# A minibinder against a DUF6265 protein, variant by variant

The surface we are looking at is a patch of strands and adjoining loops, where a phenylalanine, a tryptophan and an arginine lie among smaller, mostly nonpolar side chains. It belongs to our target, a DUF6265 domain-containing protein from Gemmatimonadetes, and an 85-residue helical minibinder covers it. Nobody has measured binding here: every structure and every outcome is a computed prediction.

Here is the target: MASEDAAGSAVSQTSPARALRRRAAAAAAALAAVVPLVGATETVGRDADAVGRTASAAPAPAIDLDELAWIAGHWGGDAFGGQIEEAWFSPAGRSMSGSFRLIRDGLAVMYELLLLEQDDDGEIYYRFKHVGRGWVPWEETRLEYRLTALEGRKATFRSTAETPPSNAPWWFTYESPTSTELIVTIHGSAGGDPAVLSMTRR

And here is the starting binder: NRYARDQYEHIMDIKAIVMDYLRKKAKGEDTGISIGQIDIMLRWLDHLIIEYLKDNKDDKDVADTKAELRVLLAEAEAALAEVNA

The predicted pose of the binder on its target:
């Protein structure tokens, strides 16, 4: 019953890299009807009221980008079936720049180029693109989120789009419960299970 | 062209991770990937396929990938509903 049978419960993988390559190759070669991710209906969550549907909230508190300095550093963990790393420069020039990469089977699979920026309106924005190997961006225009809450060492970012693209989260949080931990929790449309990326300082 | 080939390789890289997850799940093995993480990766893959096919409409390998993932997702959803009942 459980995901781990007695024979392989403690070690559910016997030859992960080799098994993965065989499985991936076989699947690619034996094409059959494949269900595309239909959840890309842009109208999903059309009435999902991320913060700001009515846009009548009080003005955001004056938060200085320096209050996010705890995000700076080099962080690493495991997610998405591989190793992840994320790094951020400390605040300077009303900016923090950073990058993310996913490494699997000895190769970088994807990167993110990340900016935290405080604009002249005083708001703090999180802006990025997904980039594949060879500097191939996935999006034509950047994805954009606004800082909507900062509670100690937990920052909440919500999409500035009324309906985010299907490949982008609706909102996410960065949290550093201790000086050596960085936890990123990523939320898609309403009601889905979030993805939690647990990283440690390197 | 080189750009189209790079896009194709990115699609296949993400597909390989998703297929490994589905294979392990079907066998009851530990995948090391949470359901929230795989959902994100499926959304990445769908986006990449849509963008690629805009300029490569006749690419059967990628079109078949989209159809294959739809079937596999429906099967996984049915299996999850049965377990959670």

The binder's first helix sets Tyr3, Asp6 and His10 against target Val136, and Ile17 and Asp20 against target Arg104. Its second helix runs from target Phe80 to target Trp138. Every mutation is in the binder, and each variant is built on, and compared with, the best design so far.

## 1. Positions 20, 23 and 37

The variant with phenylalanine in place of Asp20, leucine in place of Arg23 and methionine in place of Gln37 shows greatly reduced predicted binding. Asp20 normally forms a salt bridge with target Arg104, and Gln37 hydrogen-bonds to the backbone of target Phe80 and Val196, while Arg23 has no steady partner. Losing those polar links may explain the result, but the variant cannot be placed reliably.

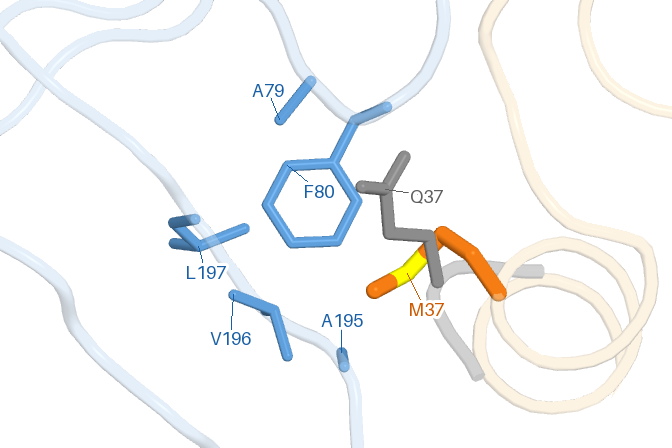
Methionine (orange) in place of Gln37 (gray), laid onto the earlier pose, with target Ala79, Phe80 and Val196 in blue. Here and below, any dashes link polar atoms that lie close in one sampled model; the text goes by what most predictions agree on, which may be fewer bonds.

## 2. Positions 30, 37 and 47

Threonine in place of Asp30, leucine in place of Gln37 and tyrosine in place of His47: a far worse predicted binder. Asp30 is a loop residue without steady contacts, whereas His47 hydrogen-bonds to the backbone of target Trp138. Leucine cannot supply Gln37's side-chain hydrogen bonds, but with no trustworthy pose we cannot divide the blame.

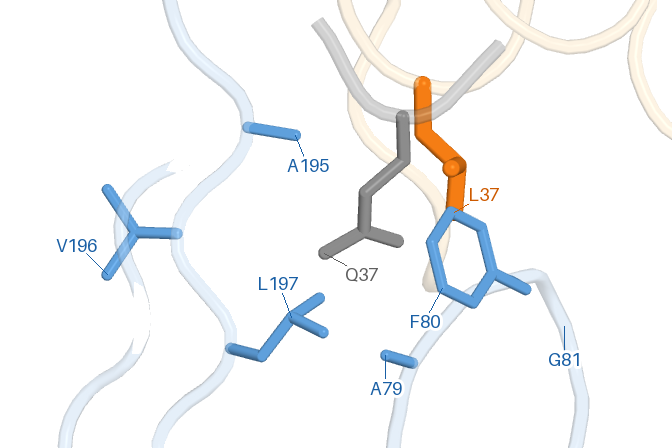
Leucine in place of Gln37, laid onto the earlier pose beside target Ala79, Phe80 and Val196.

## 3. Positions 6, 48 and 66

As far as predicted binding goes, combining proline in place of Asp6, histidine in place of Leu48 and histidine in place of Lys66 is very detrimental. Originally, Asp6 rests on target Val136 and Leu48 on target Trp138, while Lys66 has no regular contact. Proline may distort the first helix, and histidine may be too polar for leucine's job. No dependable pose emerges to check either idea.

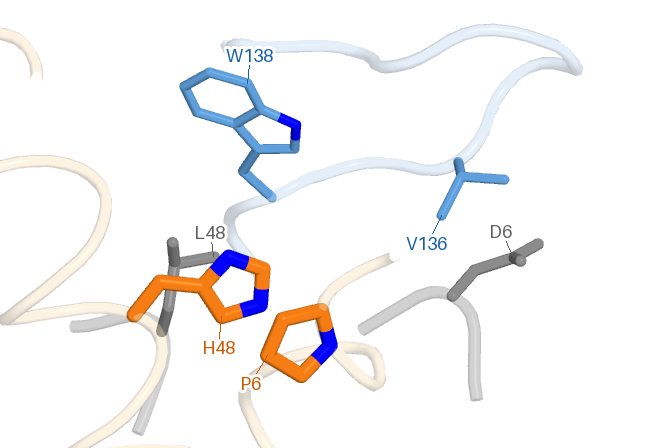
Histidine in place of Leu48 and proline in place of Asp6, with target Val136 and Trp138.

## 4. Positions 20, 30 and 48

We evaluate glutamate in place of both Asp20 and Asp30, with tyrosine in place of Leu48, and the prediction is unfavorable. The binder sits differently. Glu20 keeps the charge but loses the salt bridge to target Arg104, Tyr48 loses target Trp138, and position 30 remains free. Either loss could matter.

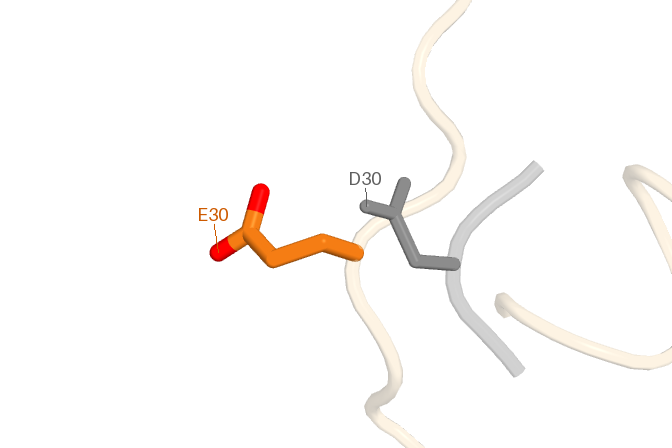
Glutamate in place of Asp30, with the old binder laid onto the new pose and no target residue close enough to draw.

## 5. Position 40

The variant with phenylalanine in place of Ile40 shows essentially unchanged predicted binding. From the second helix, isoleucine touches target Phe80, Ile186 and Ala195. In a different pose, the ring keeps the latter two and trades Phe80 for target Pro169 and His187. A larger hydrophobic residue seems tolerable, but Ile40 stays.

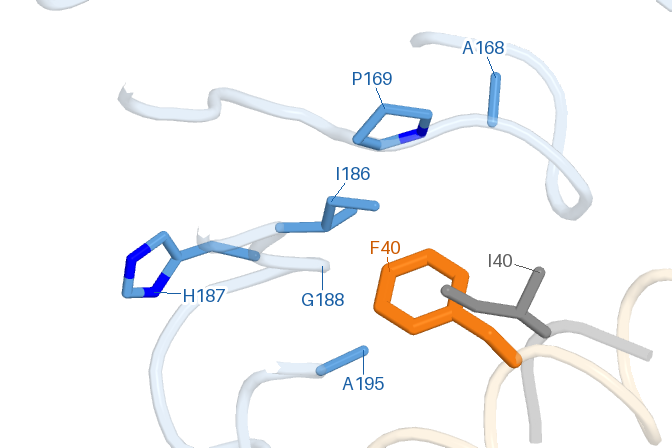
Phenylalanine in place of Ile40, overlaid in the new pose near target Pro169, Ile186, His187 and Ala195.

## 6. Position 37

Asparagine in place of Gln37: a far worse binder, by prediction. The pose changes, and asparagine still touches target Phe80 but loses target Ala79 and the backbone hydrogen bonds. It offers the same amide on a chain one carbon shorter, so reach appears to matter.

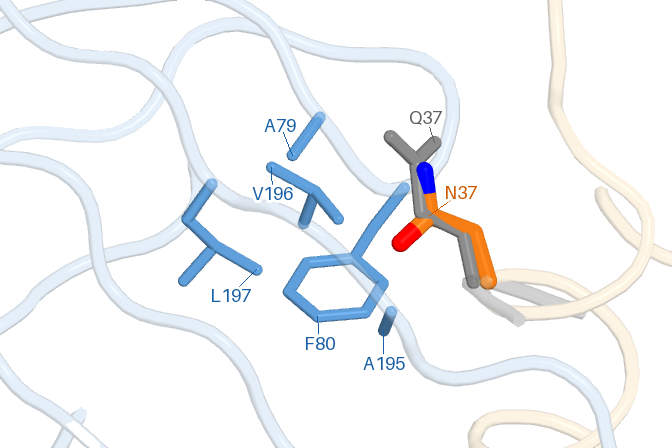
Asparagine in place of Gln37, overlaid in the new pose near target Ala79, Phe80 and Val196.

## 7. Position 37

For predicted binding, tyrosine in place of Gln37 is strongly detrimental. The binder finds no convincing position. Tyrosine has length and can hydrogen-bond, but its rigid ring probably cannot meet the target backbone as glutamine's flexible amide does.

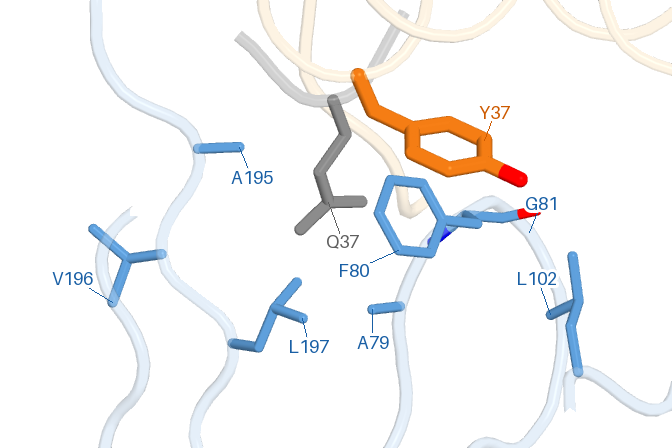
Tyrosine in place of Gln37, laid onto the earlier pose near target Phe80, Leu102 and Val196.

## 8. Position 71

We evaluate phenylalanine in place of Val71, and the computed call is neutral. On the third helix, valine has no lasting target contact. The ring reaches target Arg21 in a shifted pose, but this contact outside the main patch brings no evident benefit, and Val71 stays.

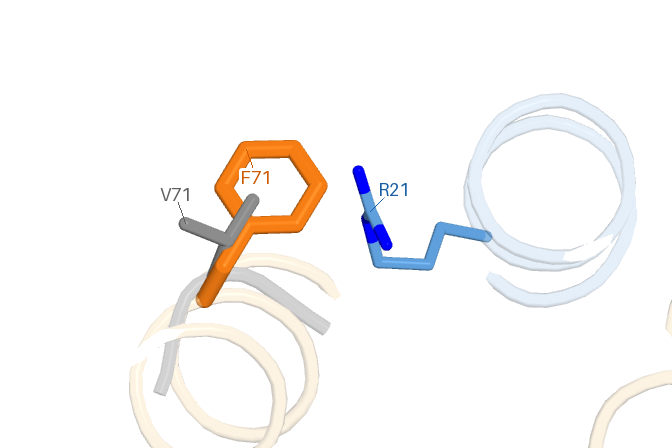
Phenylalanine in place of Val71, overlaid in the new pose beside target Arg21.

## 9. Positions 44, 61 and 71

The variant with tyrosine in place of Trp44, leucine in place of Asp61 and isoleucine in place of Val71 shows sharply reduced predicted binding. Trp44 spans target Phe80, Met110 and Trp138. In a different pose, the smaller tyrosine keeps Trp138 and hydrogen-bonds to target His130, but loses the others. Positions 61 and 71 have no steady contacts before or after, so position 44 is the likeliest cause, though it is not isolated.

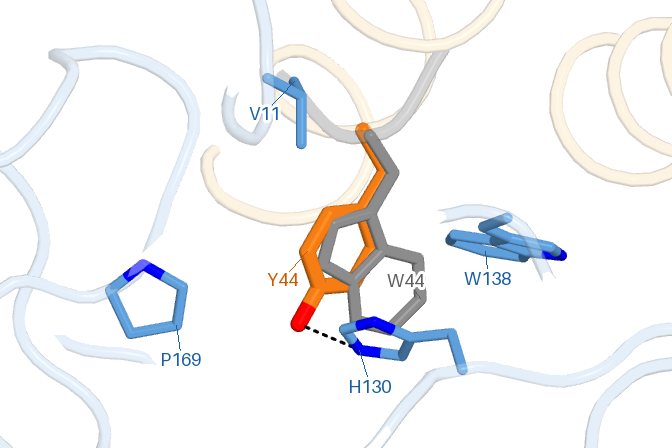
Tyrosine in place of Trp44, overlaid in the new pose near target His130 and Trp138.

## 10. Position 27

Glutamine in place of Lys27: no real change in predicted binding. The pose shifts, but neither side chain consistently engages the target from this spot on the first helix. Lys27 stays.

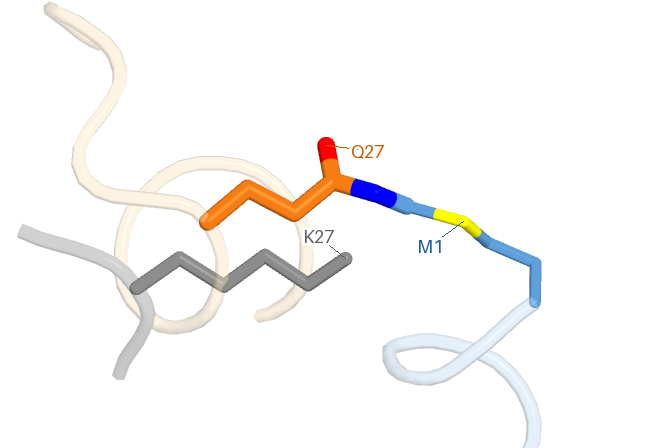
Glutamine in place of Lys27, overlaid in the new pose with target Met1.

## 11. Position 10

As far as modelled binding goes, asparagine in place of His10 is neutral. Histidine lies against target Gly132, Arg133 and Val136, hydrogen-bonding to Arg133's backbone. In a different pose, asparagine bonds to the backbone of target Val136 and touches target Trp138. One polar arrangement may compensate for the other, and His10 stays.

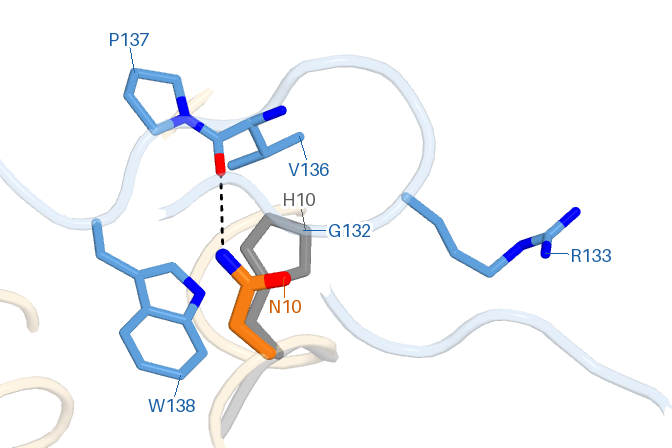
Asparagine in place of His10, overlaid in the new pose near target Arg133, Val136 and Trp138.

## 12. Position 68

We evaluate tryptophan in place of Glu68, and the prediction is neutral. This previously unengaged third-helix position now meets target Leu20. As the pose shifts, binder Ala76 gains target Leu31, while binder His10 loses target Val136. The gains and loss may cancel, and the starting binder remains the best design so far.

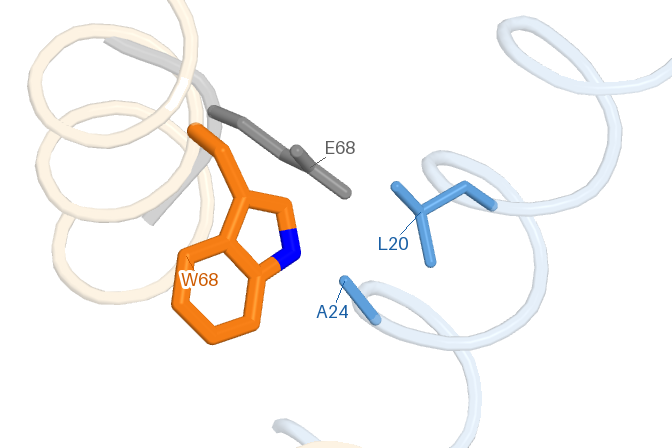
Tryptophan in place of Glu68, overlaid in the new pose near target Leu20 and Ala24.

## 13. Position 29

The variant with serine in place of Glu29 shows improved predicted binding. In the loop after the first helix, glutamate only grazes target Ser12, and serine has no steady partner at all. The pose is different, but these contacts do not explain the gain. We carry Ser29 forward.

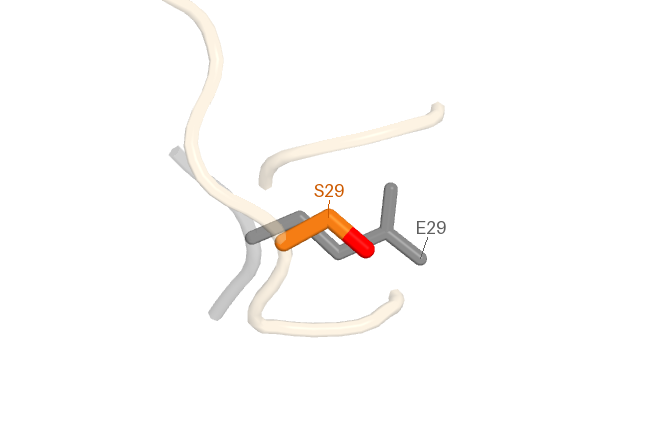
Serine in place of Glu29, overlaid in the new pose with no target residue close enough to draw.

## 14. Position 40

Valine in place of Ile40: a worse predicted binder. In the best design so far, isoleucine touches target Phe80 and Ile186. Valine, one carbon smaller, keeps only Phe80, and binder His10 slips off target Arg133 as the pose shifts. The tolerated phenylalanine also reaches target Ile186, which suggests that this position needs enough length to get there.

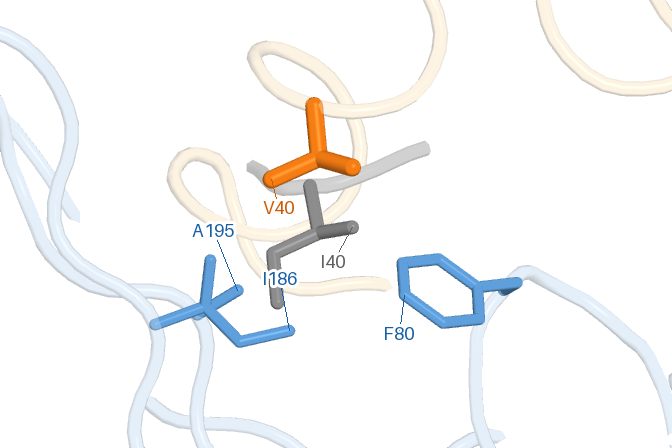
Valine in place of Ile40, with target Phe80, Ile186 and Ala195.

## 15. Positions 46, 50 and 51

For predicted binding, isoleucine in place of Asp46, with lysine in place of both Ile50 and Glu51, is beneficial. All lie on the second helix, where positions 46 and 50 make no steady target contact before or after. Glu51 sits near the like charge of target Glu140, whereas Lys51 lies against target Trp138. Trading repulsion for a long side chain on an aromatic ring plausibly helps, although no variant tests it alone.

The pose also shifts. Binder Tyr3 moves from target Val136 to Pro137, and binder Asp6 leaves Val136. Binder His10 gains target Val109 and hydrogen-bonds to target Trp138 instead of the Arg133 backbone. All three mutations go forward with Ser29.

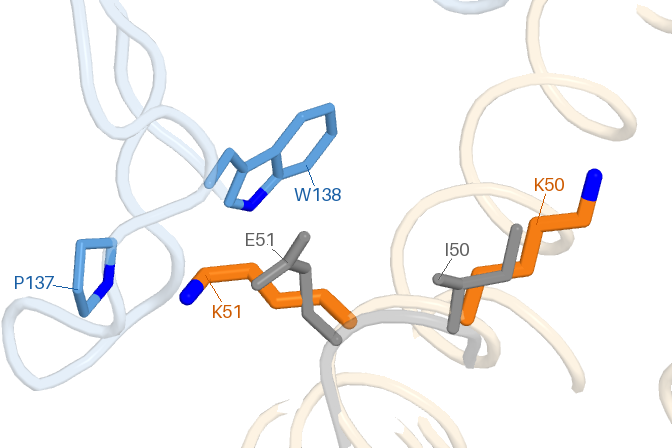
Lysine in place of both Glu51 and Ile50, with target Pro137 and Trp138.

## 16. Positions 20, 40 and 48

We evaluate lysine in place of Asp20, valine in place of Ile40 and phenylalanine in place of Leu48, and the computed call is unfavorable. In a different pose, the reversed charge at position 20 forfeits the salt bridge to target Arg104, and valine again misses target Ile186. Phe48 preserves the contact with target Trp138. Valine is unfavorable by itself, so what the others add is uncertain.

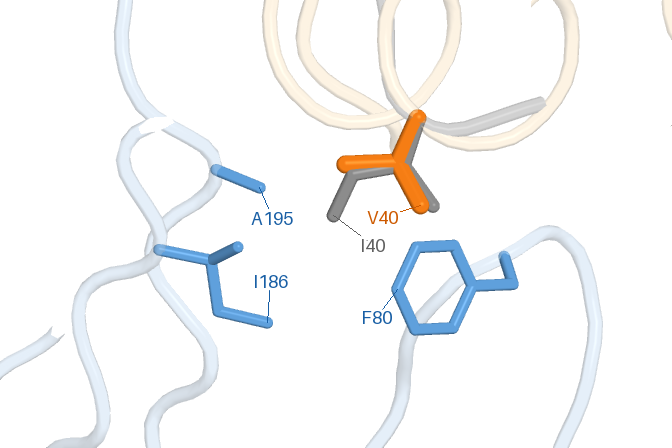
Valine in place of Ile40, overlaid in the new pose near target Phe80, Ile186 and Ala195.

## 17. Positions 17, 37 and 44

The variant with tryptophan in place of Ile17, phenylalanine in place of Gln37 and leucine in place of Trp44 shows greatly reduced predicted binding. In a changed pose, Trp17 keeps target Arg104 and adds target Phe80 and Leu102. Phe37 touches target Phe80 without the backbone hydrogen bond, and Leu44 keeps target Trp138 but exchanges target Phe80 and Met110 for Asn167. The extra packing apparently cannot offset these losses.

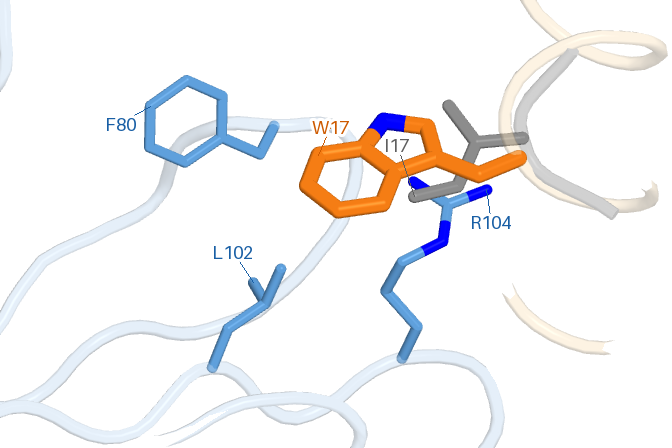
Tryptophan in place of Ile17, overlaid in the new pose near target Phe80, Leu102 and Arg104.

## What this target wants

The best design overall is variant 15, predicted to bind far better than the start, with a confidently modelled interface. It carries Ser29, Ile46, Lys50 and Lys51.

Here is its sequence: NRYARDQYEHIMDIKAIVMDYLRKKAKGSDTGISIGQIDIMLRWLIHLIKKYLKDNKDDKDVADTKAELRVLLAEAEAALAEVNA

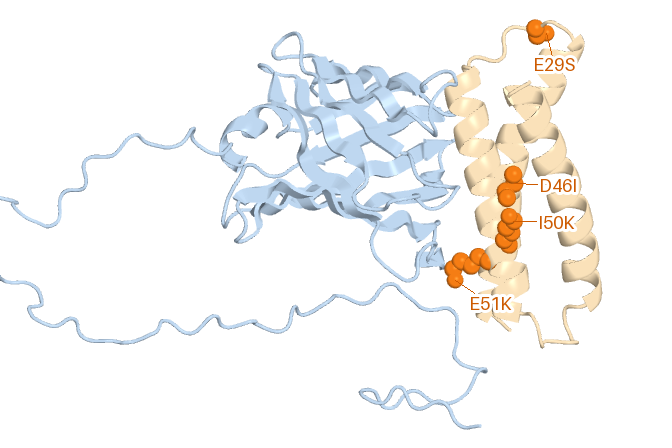
The final complex, with the target pale blue, the binder pale orange and the side chains that differ from the start as orange spheres.

The predictions favor a second helix that joins target Phe80 to target Trp138. On the binder, that means glutamine at 37 to reach the target backbone, a hydrophobic residue larger than valine at 40, and probably tryptophan at 44 to span both rings. Binder Ile33 and Met41 add nonpolar cover for target Phe80. At target Trp138, binder His47 supplies a backbone hydrogen bond while Leu48 and Lys51 provide packing.

On the binder's first helix, they favor Ile17 and Asp20 facing target Arg104, and accept either histidine or asparagine as a hydrogen-bonding residue at 10. They also prefer serine to glutamate at loop position 29, for reasons that remain unclear.

The clearest things to avoid, by these predictions, are replacing binder Gln37 and shortening Ile40. Combined mutations also argue, less directly, against shrinking Trp44, losing Asp20's salt bridge, putting proline in the first helix or leaving an acid near target Glu140. Aromatic residues on the third helix add contacts, but no predicted advantage.